# Tuning a nanobody against a Bacillaceae nucleotidyltransferase domain

The target is a nucleotidyltransferase domain-containing protein from Bacillaceae, possibly represented here by a single domain.

Target sequence: MAEVHHREAILSKISNILRENLGDKQVTVYLFGSWAKGNIHTSSDIDIAIDHKNLPNGFLYRIRAAFEESTIPYQIDAIDLPNVDENFRNKVFREGIQWDVCKSESPLRTKH

The binder is a nanobody, with three variable loops, CDR1 to CDR3, on a supporting framework.

Starting sequence: EVQLVESGGGLVQAGGSLRLSCVASGIDISGDQMAWYRQPPGNERDWVATIRGDIIYYADSVKGRFTVSRDNAKNTLYLQMNSLEPEDTATYYCWDMWNFIWGQGTLVTVSS

Co-folded model of the target and the binder:
Amino acid sequence: MAEVHHREAILSKISNILRENLGDKQVTVYLFGSWAKGNIHTSSDIDIAIDHKNLPNGFLYRIRAAFEESTIPYQIDAIDLPNVDENFRNKVFREGIQWDVCKSESPLRTKH
Amino acid sequence: EVQLVESGGGLVQAGGSLRLSCVASGIDISGDQMAWYRQPPGNERDWVATIRGDIIYYADSVKGRFTVSRDNAKNTLYLQMNSLEPEDTATYYCWDMWNFIWGQGTLVTVSS
Repeated sequence: MAEVHHREAILSKISNILRENLGDKQVTVYLFGSWAKGNIHTSSDIDIAIDHKNLPNGFLYRIRAAFEESTIPYQIDAIDLPNVDENFRNKVFREGIQWDVCKSESPLRTKH
Repeated sequence: EVQLVESGGGLVQAGGSLRLSCVASGIDISGDQMAWYRQPPGNERDWVATIRGDIIYYADSVKGRFTVSRDNAKNTLYLQMNSLEPEDTATYYCWDMWNFIWGQGTLVTVSS
């Protein structure tokens, strides 16, 4: 109910920031960790992974800075998926929720 | 009411087969990112398989023995389990990752 709408609102803000910073790039974004599994607490970090081939150096710093300047009341842990070890990357591919940041919609659908 | 209902669990001898069903009502799960998880007695939920578009990922422990499929006309996700081992004993859950909806689970017991 209110939890689903709150989750969608937060993820929509994240999606907007990602689109503003990455919308002209060939990227795939995953939500993973506790938020991907629906275990959302006020203290929970939001874990996202960004898969790409050729983003310029410093892109992750810009995205992290944009998140910090936002009204999002959670810490967002953004990782550079190509630069993590293979086992971690495969876990994100298998268990993460993939969303297309070029679209305007949240990765979550509202129940209704 | 929106829900996922698993069925098809039961007691089976090692080497046997079971087919689990996950029927959705109140939502259309066609094309959704979906997963199977299992919870062995006294343990945490373990990832089994994820279906994302045309790509299906399997845990190493079940690869080659388990097959995920779906029937969009029946709004149903399946898990075919062959060559069952006692270590496969668990409560099996389906999960709609996009909507954050878990099923209630179906118990599979594999006897020696």

The site on the target includes helical residues (Arg7, Trp35 to Lys37, Phe93 to Glu95) and loop residues (Gly38, Gly96 to Gln98, Leu108, Arg109). Numbering runs sequentially along each chain, without an antibody scheme. All structures and outcomes come from a prediction model, not from measurement, and real binding may differ.

Each design is compared with the working design, the best so far, which is initially the starting nanobody.

## 1. Ile101Ser

What happens when Ile101, in the binder's CDR3, becomes a small, polar serine?

Prediction: Ile101Ser is disfavored by the calculation. The isoleucine makes no consistent contact with the target, yet with serine the model cannot place the nanobody reliably. Contacts do not explain this; the isoleucine may help shape its own loop.

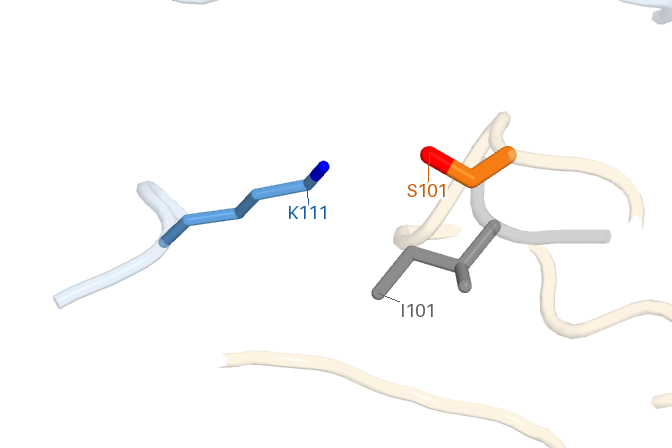
Ile101Ser overlaid on the earlier pose near target Lys111, with the old side chain gray, the new one orange and target residues blue. Throughout, dashed lines are the polar contacts of just the one model drawn; the text follows the consensus of the predictions, so the two can differ.

## 2. Trp98Phe

How does a smaller aromatic fare at CDR3 position 98?

Prediction: Trp98Phe comes out about level, and the working design stays. Tryptophan rests against target Pro107 and Leu108, whereas phenylalanine only grazes them and target Gln98. Binder Asp32 trades its salt bridge to target Arg109 for one to Lys111, which also gains a backbone hydrogen bond with binder Ser30. Either the large ring contributes little or the new contacts compensate.

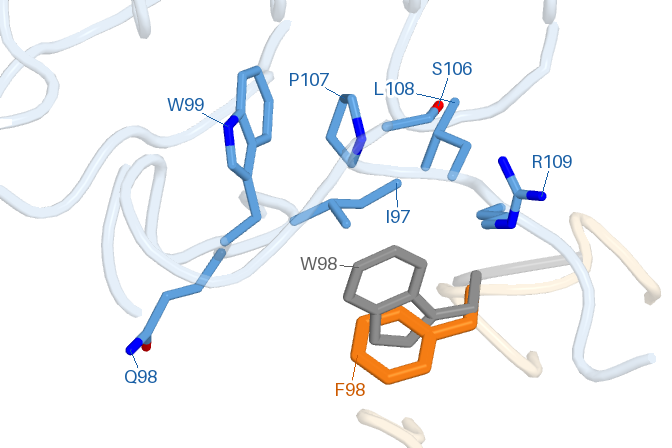
Trp98Phe beside target Gln98, Pro107, Leu108 and Arg109.

## 3. Met97Arg

What does a positive charge do at CDR3 position 97?

Prediction: Met97Arg is predicted to destabilize the complex. Methionine lies against target Ile97, a pairing of nonpolar side chains, while arginine yields no dependable binding arrangement. Burying a charged group against isoleucine is probably costly.

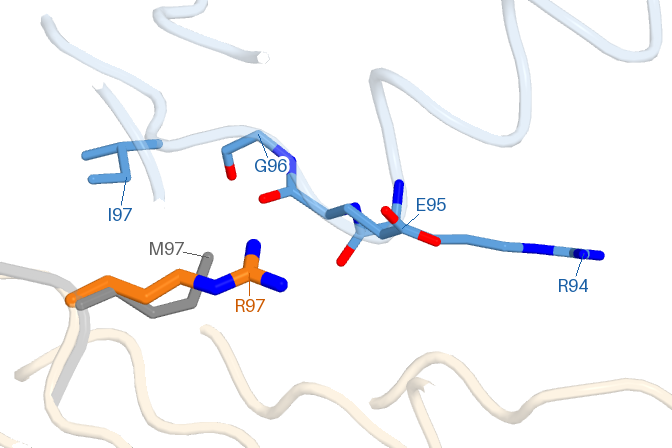
Met97Arg overlaid on the earlier pose, near target Glu95, Gly96 and Ile97.

## 4. Met97Ser

And how does a short, uncharged serine fare in the same place?

Prediction: Met97Ser comes out behind, and the nanobody's placement is again uncertain. Charge therefore cannot be the whole story. Serine likely lacks the reach and greasy surface with which methionine covers target Ile97.

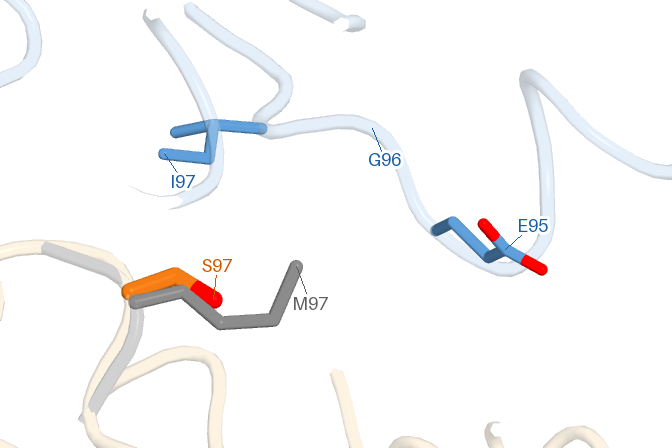
Met97Ser overlaid on the earlier pose, near target Glu95, Gly96 and Ile97.

## 5. Met97Phe

What about a nonpolar ring at binder position 97?

Prediction: The calculation disfavors Met97Phe, so methionine stays. No trustworthy pose emerges, although phenylalanine is hydrophobic too. Shape seems to matter as well: a slender, flexible chain can bend around target Ile97 in ways a rigid ring cannot.

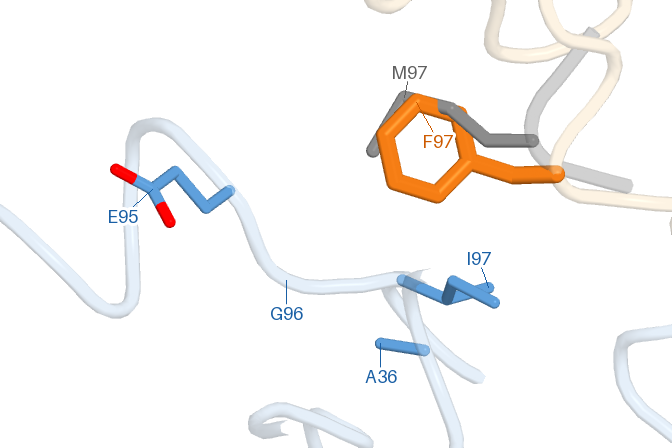
Met97Phe with target Ala36, Glu95, Gly96 and Ile97.

## 6. Tyr58Ile

What follows when Tyr58, in the binder's CDR2, becomes isoleucine?

Prediction: Tyr58Ile comes out ahead and becomes the working design. Neither residue touches the target consistently, and the salt bridge from binder Asp32 to target Arg109 is actually lost. The contacts leave the gain unexplained. An indirect effect on neighboring binder Tyr57, which meets target Phe93 and Arg94, is one possibility.

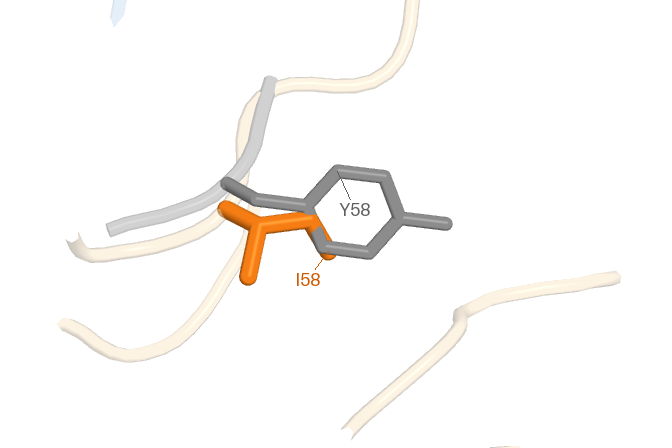
Tyr58Ile, with no target residue near enough to be drawn.

## 7. Phe100Gly

What is the effect of removing the side chain at CDR3 position 100?

Prediction: Phe100Gly is predicted to destabilize the complex greatly and is discarded. Phenylalanine nestles among target Arg7, Ala36, Gly38 and Ile97; with glycine, the model finds no convincing fit. This hollow apparently needs a nonpolar occupant, and glycine may also loosen the loop.

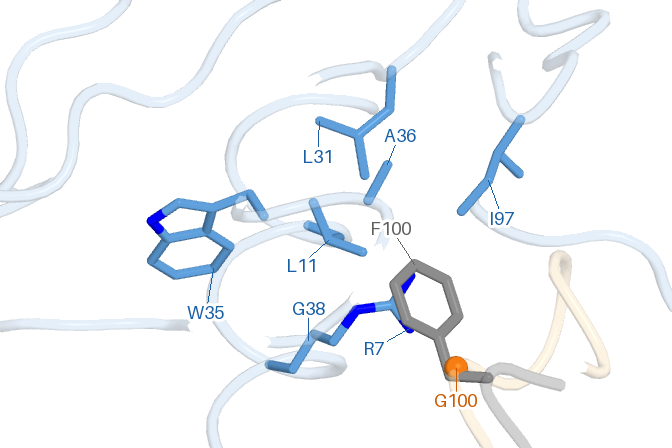
Phe100Gly among target Arg7, Trp35, Ala36, Gly38 and Ile97.

## 8. Trp98Gly

What is the effect of removing the side chain at CDR3 position 98?

Prediction: Trp98Gly is favored by the calculation and joins Tyr58Ile in the working design. Tryptophan's contact with target Pro107 gives way to a hydrogen bond between the backbones of the glycine and target Arg109. Binder Asp32 regains its salt bridge to Arg109, and binder Gln33 now leans on target Ile97, though binder Phe100 leaves target Ala36.

Glycine may let the backbone approach more closely than either aromatic allows. A side chain that touches the target is not necessarily helping.

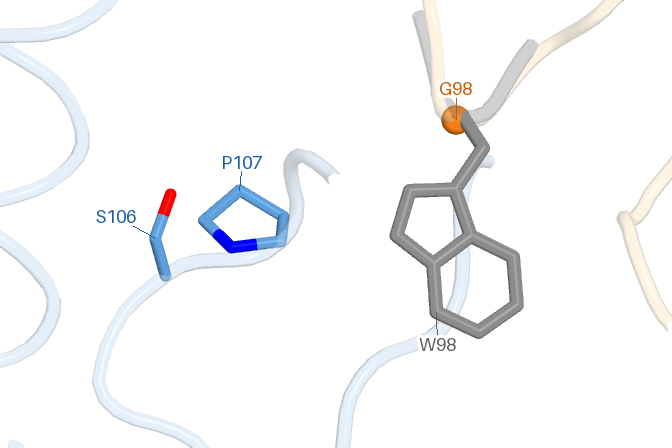
Trp98Gly beside target Ser106 and Pro107.

## 9. Arg52Thr

How does the binder respond when Arg52, in CDR2, becomes threonine?

Prediction: Arg52Thr comes out far behind. Arginine donates hydrogen bonds to the backbone of target Phe93 and Gly96 and lies along target Gln98, which threonine merely brushes. Backbone carbonyls near a helix end suit a positive donor, and threonine is probably too short to serve them.

The interface also shifts. Binder Gln33 bonds to the target Gly96 backbone, and binder Trp95 meets target Ala36 and Ile97. However, binder Gln33 and Phe100 lose target Ile97, and binder Tyr37 loses a hydrogen bond to target Glu95.

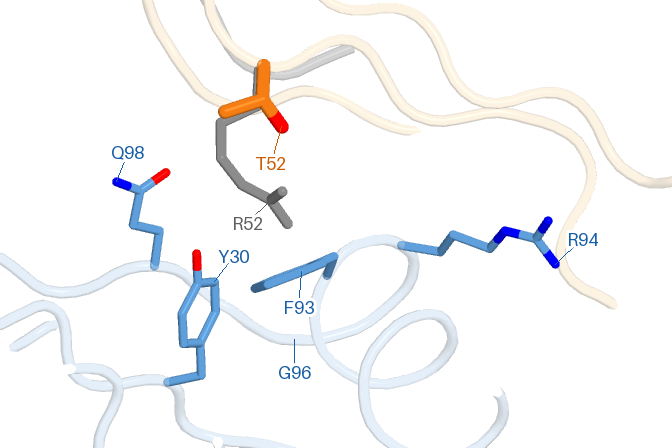
Arg52Thr facing target Phe93, Gly96 and Gln98.

## 10. Gln33Phe

What happens when Gln33, in the binder's CDR1, becomes phenylalanine?

Prediction: The calculation strongly disfavors Gln33Phe and settles on no reliable pose. Glutamine sits against target Ile97 and Gln98 and hydrogen-bonds to the latter's backbone. A phenyl ring cannot form that bond and may crowd the spot.

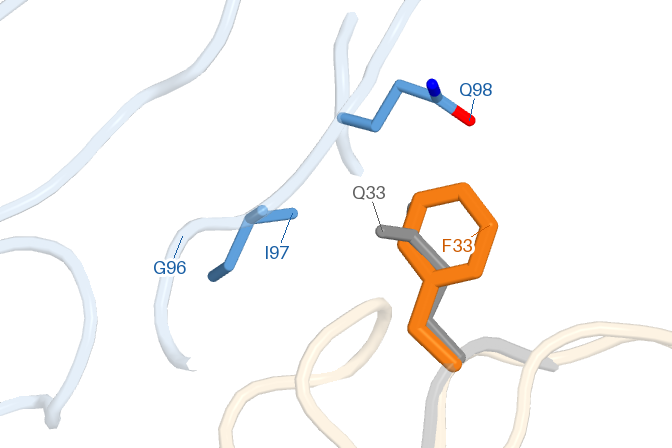
Gln33Phe overlaid on the earlier pose, near target Gly96, Ile97 and Gln98.

## 11. Arg52Tyr

How does tyrosine, large and tipped with a hydroxyl, fare at CDR2 position 52?

Prediction: Arg52Tyr is predicted to destabilize the complex severely, leaving the binding geometry unresolved. A hydroxyl on a stiff ring is unlikely to bridge the backbone of target Phe93 and Gly96 as arginine's broad tip does.

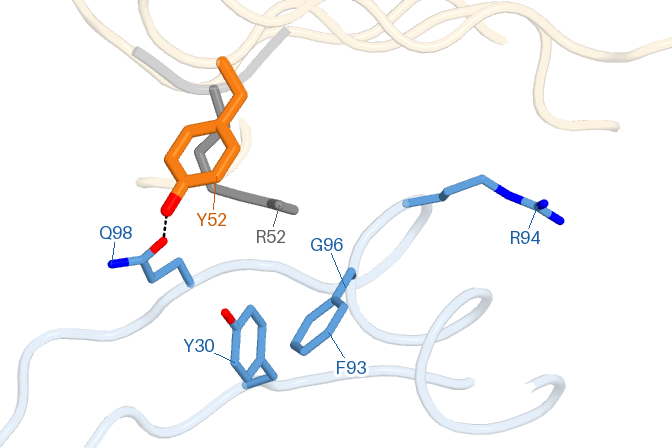
Arg52Tyr facing target Tyr30, Phe93, Gly96 and Gln98.

## 12. Arg52Gln

And a flexible, polar glutamine at the same binder position?

Prediction: Arg52Gln comes out far behind, with no credible placement, so arginine stays. Glutamine can donate hydrogen bonds but is shorter and neutral. Together, the replacements suggest that the backbone of target Phe93 and Gly96 calls for arginine's combination of reach, charge and donor geometry.

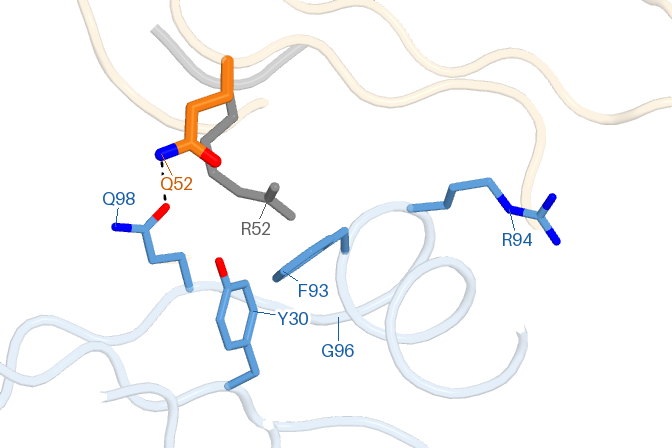
Arg52Gln facing target Phe93, Arg94, Gly96 and Gln98.

## 13. Met97Ala

What does trimming CDR3 position 97 to a methyl group do?

Prediction: Met97Ala is heavily disfavored by the calculation. Methionine now touches target Glu95 as well as Ile97, and with alanine the docking becomes uncertain. Alanine is nonpolar but presumably leaves a gap. Length, flexibility and nonpolar character all appear to count here.

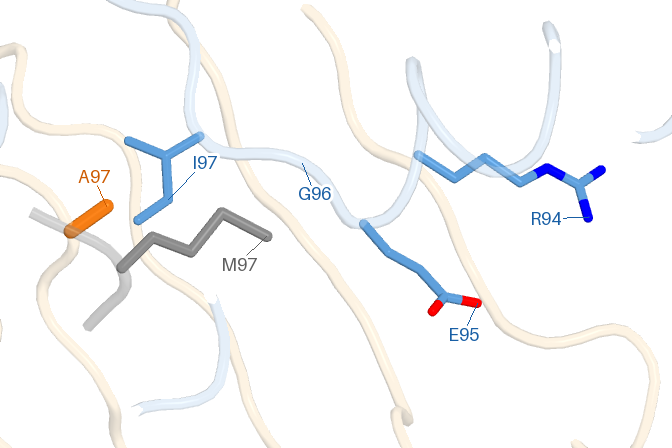
Met97Ala near target Glu95, Gly96 and Ile97.

## 14. Trp95Met

What happens when Trp95, in the binder's CDR3, becomes methionine?

Prediction: Trp95Met comes out well behind and is dropped. Tryptophan presses against target Lys37, whereas methionine only skims target Ala36. Binder Gln33 also loses target Ile97, and the hydrogen bond from binder Tyr37 to target Glu95 disappears. The broad ring likely gives lysine's long chain a platform and helps hold neighboring contacts in register.

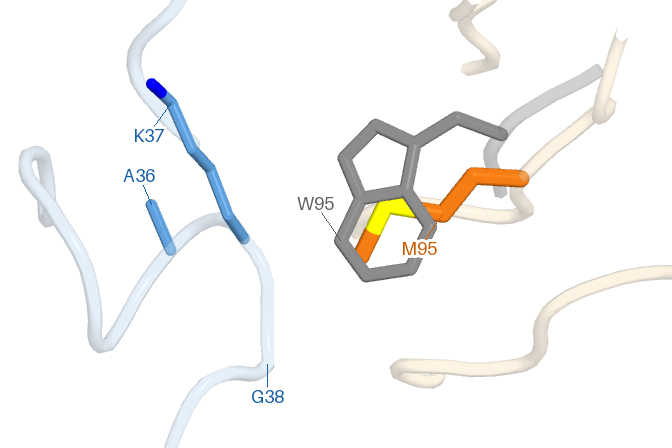
Trp95Met beside target Ala36, Lys37 and Gly38.

## 15. Asp32Asn

How does the binder fare when Asp32, in CDR1, keeps its shape but loses its charge?

Prediction: Asp32Asn is predicted to destabilize the complex, so aspartate stays. Both residues touch target Arg109, but the salt bridge becomes an ordinary hydrogen bond. Since their shapes are so similar, the loss probably reflects the missing charge attraction.

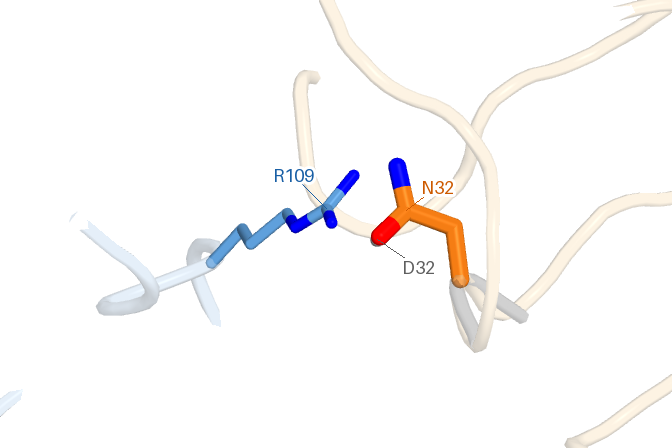
Asp32Asn next to target Arg109.

## 16. Phe100Met

What does a flexible methionine do in place of the ring at CDR3 position 100?

Prediction: Phe100Met is favored by the calculation and is carried forward. Phenylalanine at this stage touches target Arg7, Trp35, Gly38, Ile97 and Leu108, while methionine keeps to Arg7 and Ile97. The narrower footprint does not itself explain the gain. Methionine may fill the hollow with less strain while supplying the nonpolar bulk that glycine lacks.

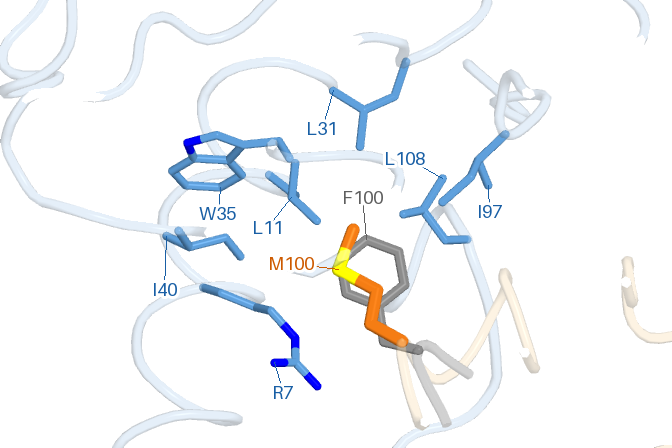
Phe100Met among target Arg7, Trp35, Ile97 and Leu108.

## The resulting nanobody

The best design overall is Tyr58Ile + Trp98Gly + Phe100Met. It comes out far ahead of the starting nanobody in the prediction, with a confidently modelled interface.

Final sequence: EVQLVESGGGLVQAGGSLRLSCVASGIDISGDQMAWYRQPPGNERDWVATIRGDIIYIADSVKGRFTVSRDNAKNTLYLQMNSLEPEDTATYYCWDMGNMIWGQGTLVTVSS

In this model, binder Trp95 hydrogen-bonds to the backbone of target Ala36, and binder Trp102 to that of target Lys37. Binder Asn99 rests against target Arg109, while the backbone bond from binder Gly98 is no longer evident.

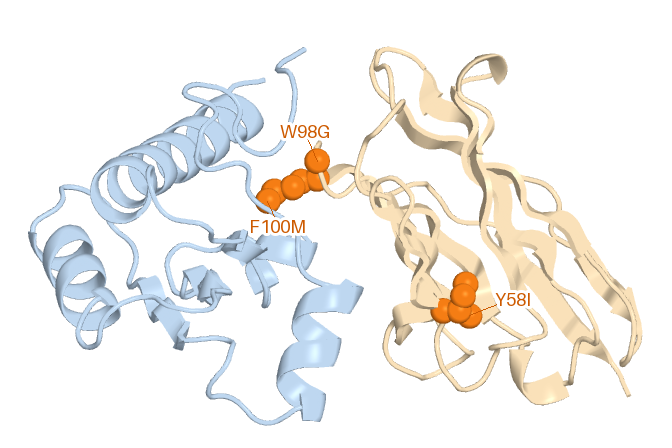
The whole final complex, target pale blue and binder pale orange, with side chains that differ from the start as orange spheres.

## What this target wants from a binder

The predictions favor polar partners for the target's exposed backbone: binder Arg52 for target Phe93 and Gly96, and binder Gln33 for target Gln98. Around target Ile97, they favor flexible, nonpolar methionines at binder positions 97 and 100. Binder Trp95 supplies a broad ring against target Lys37. A negative charge at binder position 32 is preferred opposite target Arg109, although that salt bridge comes and goes. Binder Tyr37, Trp47, Thr50 and Tyr57 also engage target Phe93 to Glu95, but their alternatives are untested.

At binder position 98, the predictions favor glycine over an aromatic. They also prefer isoleucine at binder positions 58 and 101, for reasons the contacts do not reveal. They advise against replacing binder Arg52 or Trp95, putting a phenyl ring at position 33, using small, charged or aromatic residues at 97, or leaving position 100 without a side chain.